Researcher: A methionine juts from one helix of the site, with a second helix and a loop nearby. The target is a DUF1844 domain-containing protein from the PVC group, and the binder is a nanobody, numbered sequentially along its chain.

Target: MPEASFSFFVTTLAMQATIALGDVPEPQTNKSQENLPQAKFIVDTLGMLQEKTKGNLTQEEAALIEGVLYELRMSYVQKTGGKK

Starting nanobody: QVQLVETGGGLVQAGGSLRLSCAASGNISSAFYLGWYRQAPGKQRELVAAIDFFGGAYYADSVQGRFTISRDNAKNAVYLQMNSLTPEDTAVYFCNAPLFEYSPGKLFKDYWGQGTQVTVSS

Folding the sequences together gives this model.
Amino acid sequence: MPEASFSFFVTTLAMQATIALGDVPEPQTNKSQENLPQAKFIVDTLGMLQEKTKGNLTQEEAALIEGVLYELRMSYVQKTGGKK
Amino acid sequence: QVQLVETGGGLVQAGGSLRLSCAASGNISSAFYLGWYRQAPGKQRELVAAIDFFGGAYYADSVQGRFTISRDNAKNAVYLQMNSLTPEDTAVYFCNAPLFEYSPGKLFKDYWGQGTQVTVSS
Repeated sequence: MPEASFSFFVTTLAMQATIALGDVPEPQTNKSQENLPQAKFIVDTLGMLQEKTKGNLTQEEAALIEGVLYELRMSYVQKTGGKK
Repeated sequence: QVQLVETGGGLVQAGGSLRLSCAASGNISSAFYLGWYRQAPGKQRELVAAIDFFGGAYYADSVQGRFTISRDNAKNAVYLQMNSLTPEDTAVYFCNAPLFEYSPGKLFKDYWGQGTQVTVSS
């Protein structure tokens, strides 16, 4: 069992969002399938967590969730806006 | 970094069984999903089985009921028990672990083993 930590929790949400964006196949179906409403929900959840934890993260934790949000938001924009 | 090494392949008669093992040199206990894939000559690599962090297992239709995936976090290993083998199961079997490794433009890196040959004779 991995240690319960902010970083581990953020990476599990990041994997779930990556699957919902269609960037990694869903294991249950072995298909890459976009579920953009679910991806948005997970990205928004991470954003809420970043706000709720503001001022209480280590430098490493803050950098992690910031980088995760940046990459997921970029992918989401690419998927919703088409070729921008 | 992480290395995945498959073992347990070999030659087996149709109807027989094999147990594949995948040992990792790095931490895969936190991987949300671990999987076994196979590739027969001239064919695309296909998912055989996957297991999630909670132990939920998922199988390709072609192996459902014959193969069992498991993980042992204490041993940092993933297994595939293959029963009732047929010549159509002949392939190189690969262990796969998508792990979180952040870099600009990328959150996850797929790690693959070198593969182990399974040959099922009629």

Modeller: That methionine is the target's M15. Every structure and outcome here comes from prediction, and none from a binding measurement. Each variant is compared with the parent, the leading design at that point.

Researcher: The binder's S30, in CDR1, rests against the target's F8. Is predicted binding up, down or flat after S30D?

Modeller: Flat, so the parent stays. Aspartate still meets F8, and its charge apparently finds nothing useful there.

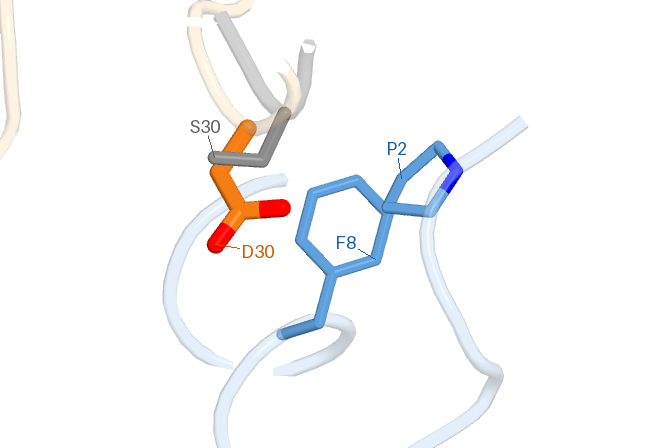
S30D near the target's P2 and F8, with the old side chain gray, the new one orange and target residues blue. Each close-up shows one of several predicted models, with close polar atoms joined by dashes; the text counts only contacts that most of the models share.

Researcher: S103, in CDR3, only grazes the target's E71. Is S103I predicted to be favourable or unfavourable?

Modeller: Neither; it looks neutral and is not kept. Isoleucine also just brushes E71, so the added hydrophobic surface probably goes unused.

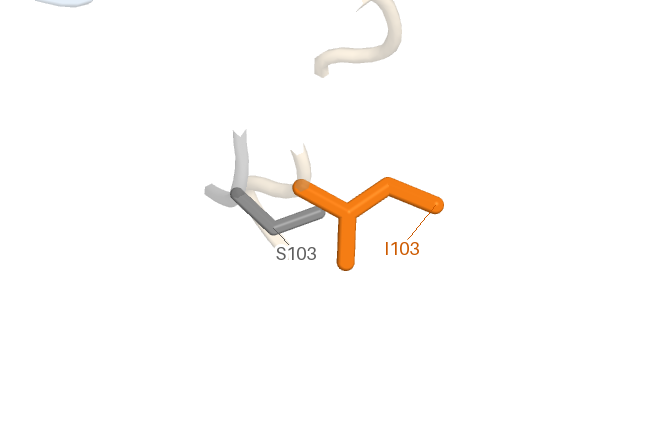
S103I, with no target residue close enough to draw.

Researcher: Y58, in CDR2, lies against the target's loop at P27 and Q28, hydrogen bonding to Q28. Suppose Y58F were introduced?

Modeller: Probably little change in predicted binding, and tyrosine stays. Phenylalanine retains only the packing with Q28, suggesting that the hydroxyl contributes little.

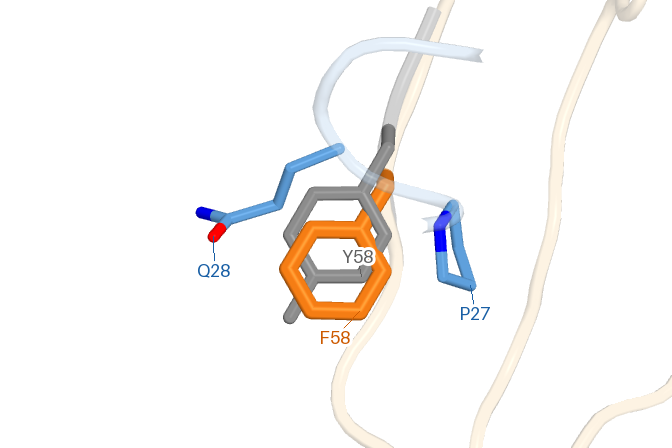
Y58F beside the target's P27 and Q28.

Researcher: P98, in CDR3, contacts the target's M15. Would you estimate that P98I improves, impairs or maintains binding?

Modeller: It likely improves it, and this variant becomes the parent. Isoleucine only skims M15 and V24. The binder's F32 gains T11 but loses Q16, and S30 leaves F8. These contacts don't explain the gain, though replacing a rigid proline may let CDR3 settle differently.

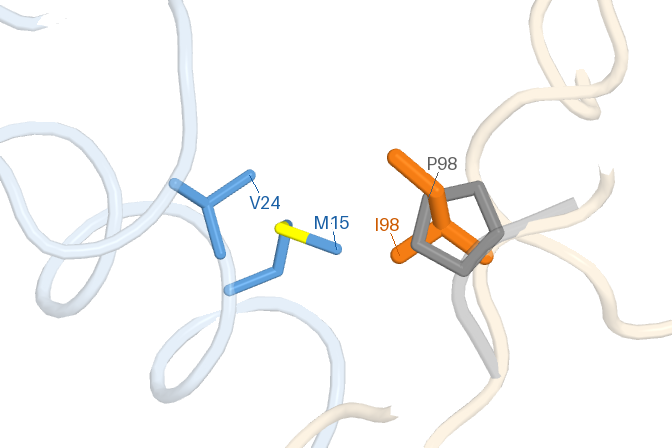
P98I with the target's M15 and V24.

Researcher: L107, in CDR3, nestles against V68, E71 and L72 on the target's second helix. Does L107Y raise, lower or preserve predicted binding?

Modeller: It lowers it sharply, so leucine stays. The complex can no longer be placed with confidence, which leaves the new contacts unknown. A long, flat tyrosine may simply not fit where a compact leucine does.

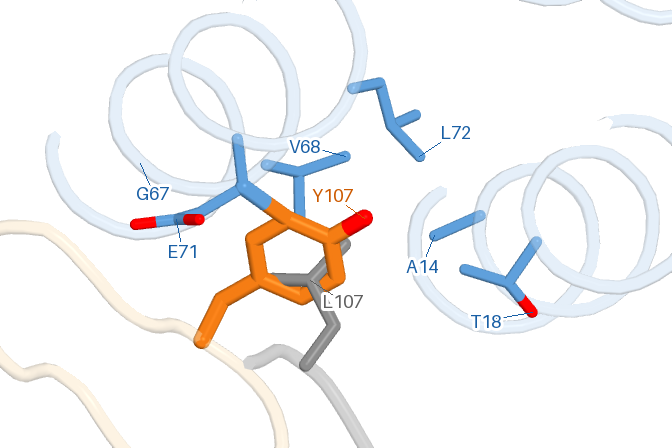
L107Y among the target's A14, T18, G67, V68, E71 and L72.

Researcher: Back to S103 and its marginal contact with the target's E71. Up, down or flat after S103K?

Modeller: Flat in the prediction, and the parent is unchanged. Lysine could pair with glutamate, but here it hardly reaches E71. Together with the isoleucine variant, this suggests a position at the fringe of the interface.

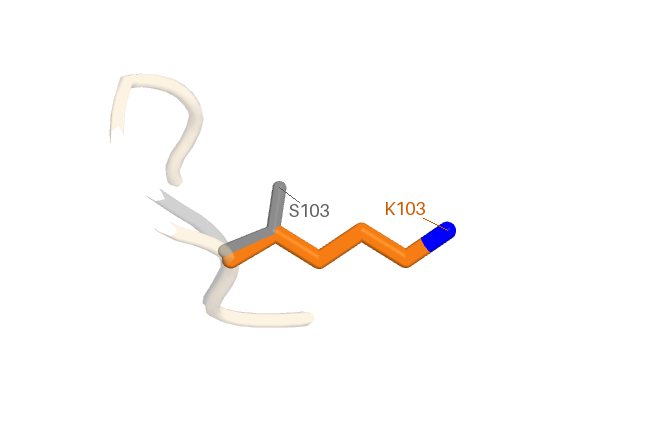
S103K, with no target residue near enough to be shown.

Researcher: F32, in CDR1, covers the target's T11, T12 and M15. Is F32Q expected to be favourable or unfavourable?

Modeller: Favourable, and it is carried forward. Glutamine hydrogen bonds to both threonines while lying against F8, T12 and M15. Its amide probably satisfies polar groups that a phenyl ring can only cover. Elsewhere, the binder's S30 regains F8, F53 reaches T12 and I98 closes on M15, although Y58 loses its hydrogen bond to Q28.

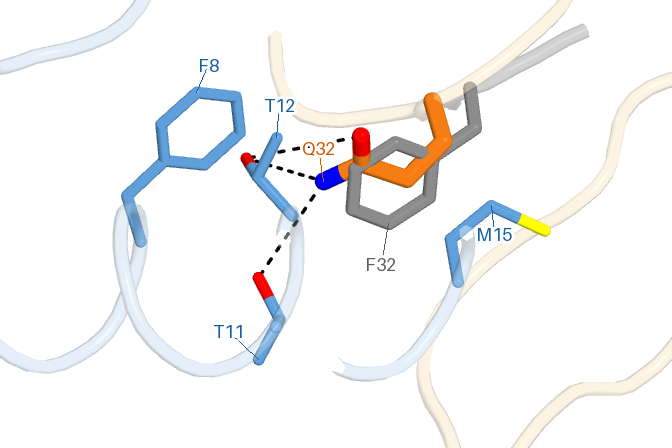
F32Q with the target's F8, T11, T12 and M15.

Researcher: That leaves Y58 just leaning on the target's Q28. What would happen with Y58S?

Modeller: Predicted binding would likely improve, giving a new parent. Serine still touches Q28 and hydrogen bonds to its backbone. The binder's G56 backbone also bonds to Q28, A50 meets that residue and L47 reaches T29, while Y37 loses N30. Since phenylalanine made little difference, I infer that removing the ring lets the target's loop draw closer, where a short hydroxyl side chain can catch it.

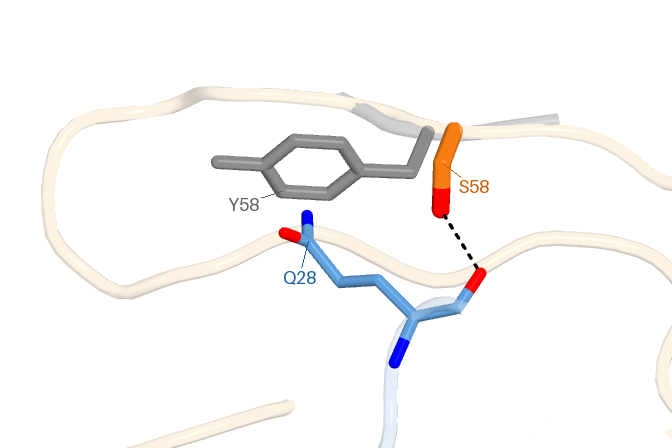
Y58S next to the target's Q28.

Researcher: I51, also in CDR2, makes only glancing contact with the target's Q28. What is your estimate for I51L?

Modeller: It likely impairs binding severely, and is dropped. Leucine has no lasting contact with the target, and the binder's Y33 loses M15, Q28 and its hydrogen bond to Q16. The effect looks indirect: isoleucine's branching close to the backbone may support the nanobody structure that positions Y33.

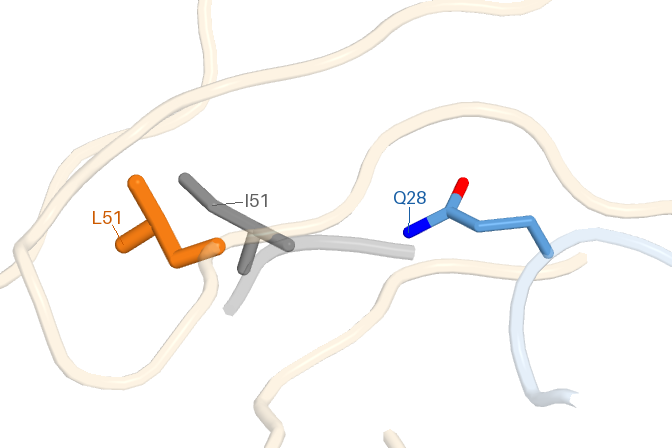
I51L near the target's Q28.

Researcher: Y33 itself, in CDR1, touches the target's M15, P27 and Q28 and hydrogen bonds to Q16. Does Y33V raise, lower or preserve modelled binding?

Modeller: It lowers it greatly, so tyrosine remains. Valine keeps no consistent hold on the target. The binder's L47 and A50 also lose Q28, and L47 loses T29, though F53 picks up M1. Valine is presumably too short to bridge helix and loop, and it has no hydroxyl for Q16.

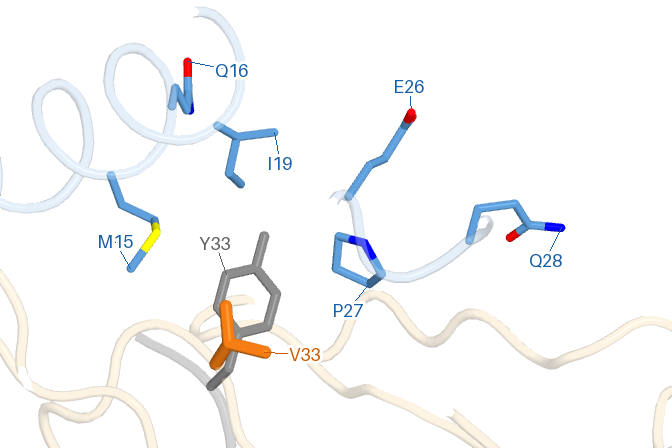
Y33V with the target's M15, Q16, I19, E26, P27 and Q28.

Researcher: F54, in CDR2, contacts the target's M1, while F100, in CDR3, sits against T11, L64 and V68. Up, down or flat after F54L/F100Y?

Modeller: Up, as predicted for the pair, and both mutations enter the parent. Leucine makes only slight contact with M1, while tyrosine keeps the same partners across both helices. The contacts offer no clear explanation, and neither mutation can be credited alone.

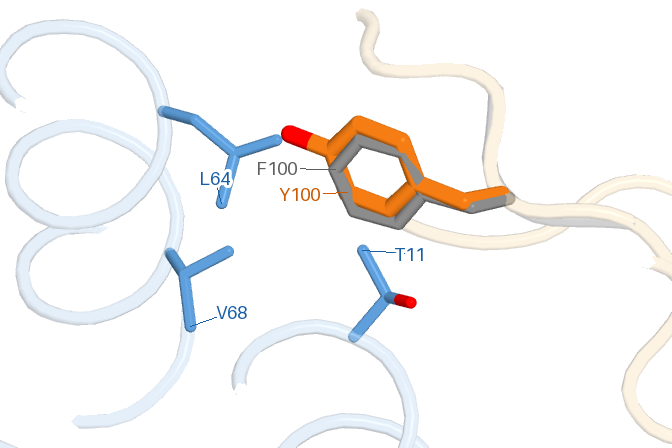
F100Y with the target's T11, L64 and V68.

Researcher: Q32 hydrogen bonds to the target's T11 and T12 and lies against T12 and M15. Is Q32N favourable or unfavourable?

Modeller: Strongly unfavourable in the prediction, so glutamine stays. Asparagine keeps the T12 hydrogen bond and the M15 contact, but loses the bond to T11 and the packing with T12. The same amide, one carbon shorter, seems unable to serve both threonines.

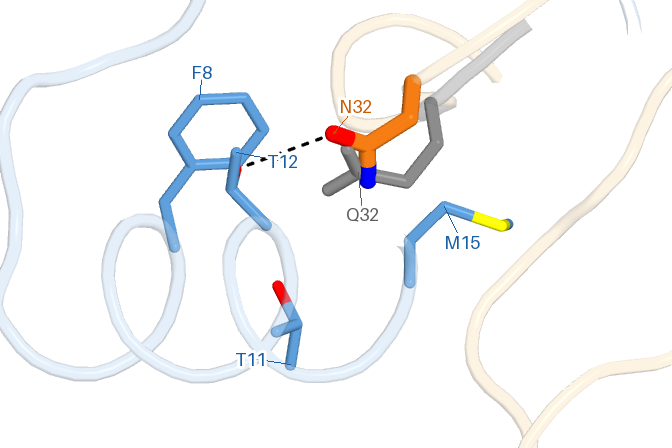
Q32N with the target's F8, T11, T12 and M15.

Researcher: S30 is again resting on the target's F8. Suppose we introduce S30H?

Modeller: Little change is expected, and serine is retained. Histidine touches P2 as well as F8, to no evident benefit. Serine, aspartate and histidine all seem acceptable, probably because this spot lies at the rim.

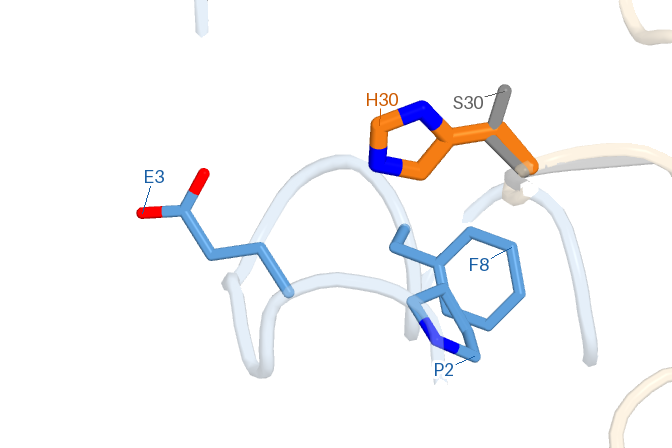
S30H near the target's P2, E3 and F8.

Researcher: Q32F would restore the original residue where glutamine engages the target's T11, T12 and M15. Does it improve, impair or maintain binding?

Modeller: It likely impairs it heavily, and the parent stands. The ring covers F8, T11, T12 and M15 but bonds to neither threonine. The binder's Y33 also loses Q28 and its Q16 hydrogen bond, and L47 loses T29. Glutamine thus leads phenylalanine in both backgrounds, suggesting that well-placed hydrogen bonds matter more here than coverage.

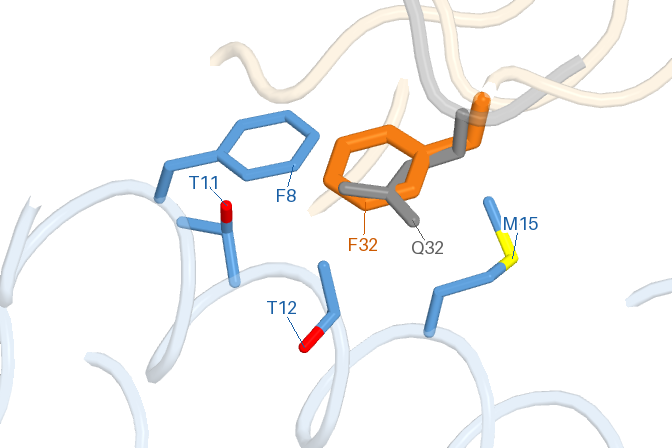
Q32F with the target's F8, T11, T12 and M15.

Researcher: I98 now sits against the target's M15 and P27. Does I98Y raise, lower or preserve predicted binding?

Modeller: It lowers it substantially, so isoleucine is kept. Tyrosine holds M15 but trades P27 for V24. The binder's Y37 gains a hydrogen bond to N30, yet Y33 loses Q16 and Q28, and L47 loses T29. The larger ring probably displaces the target's loop, whereas isoleucine fits alongside it.

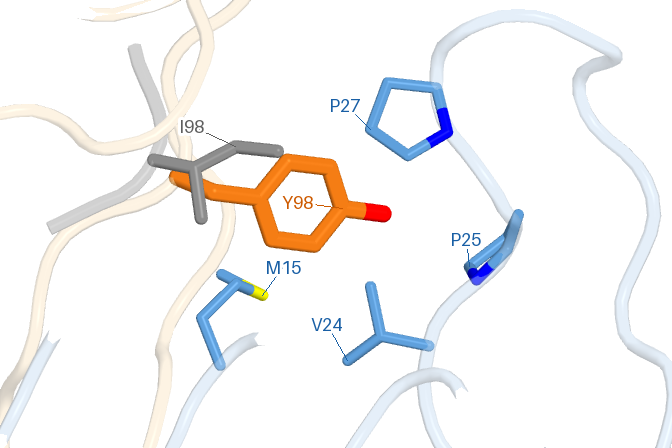
I98Y with the target's M15, V24, P25 and P27.

Researcher: In the parent, Y33 still spans the target's M15, Q16, P27 and Q28. Up, down or flat after Y33D?

Modeller: Predicted binding is far down, and the mutation is discarded. Aspartate touches only P27, and an added hydrogen bond from the binder's S58 to Q28 does not compensate. A short polar residue fares poorly, as the short hydrophobic one does, which points to a need for tyrosine's reach and ring surface.

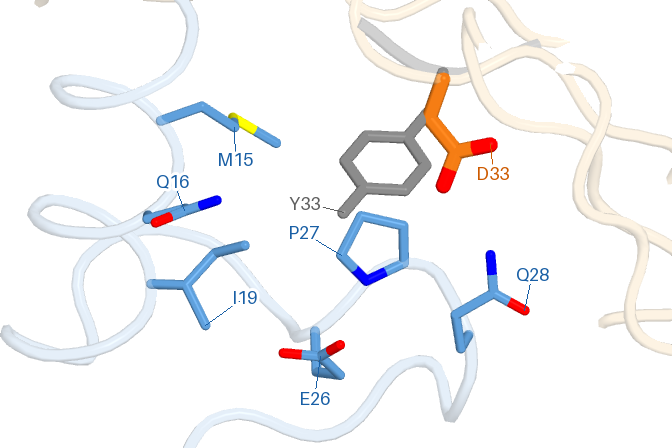
Y33D with the target's M15, Q16, I19, E26, P27 and Q28.

Researcher: Which design comes out best overall?

Modeller: The one carrying F32Q/F54L/Y58S/P98I/F100Y. It is predicted to bind far better than the start, with a confidently modelled interface.

Its sequence: QVQLVETGGGLVQAGGSLRLSCAASGNISSAQYLGWYRQAPGKQRELVAAIDFLGGASYADSVQGRFTISRDNAKNAVYLQMNSLTPEDTAVYFCNAILYEYSPGKLFKDYWGQGTQVTVSS

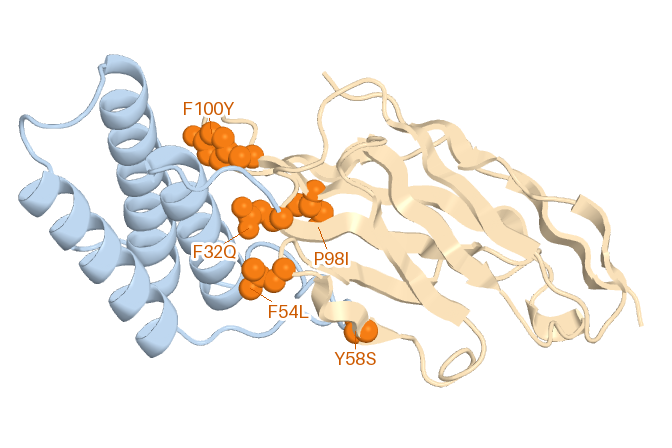
The whole final complex, with the target pale blue, the binder pale orange and side chains that differ from the start as orange spheres.

Researcher: What does this target want from a binder?

Modeller: The predictions favor surrounding the target's M15 while engaging both helices and the loop. On the binder, that means glutamine at 32 to bond with T11 and T12, tyrosine at 33 to link M15 and Q16 with the loop, and a medium-sized aliphatic isoleucine at 98. They favor a small serine at 58, against the backbone of the target's Q28, and isoleucine at 51, apparently as support.

At the second helix, they favor the binder's L107 against V68, E71 and L72. Its Y100 spans both helices, but is favored only as tested, together with L54. The binder's F53, Y102, G105 and F108 also line the interface, though no variant probes them.

Positions 30 and 103 tolerate the changes tried without predicted gain. What the predictions argue against is shortening 32 or 33, placing aromatic rings at 32, 98 or 107, and assuming that a swap as mild as I51L is harmless.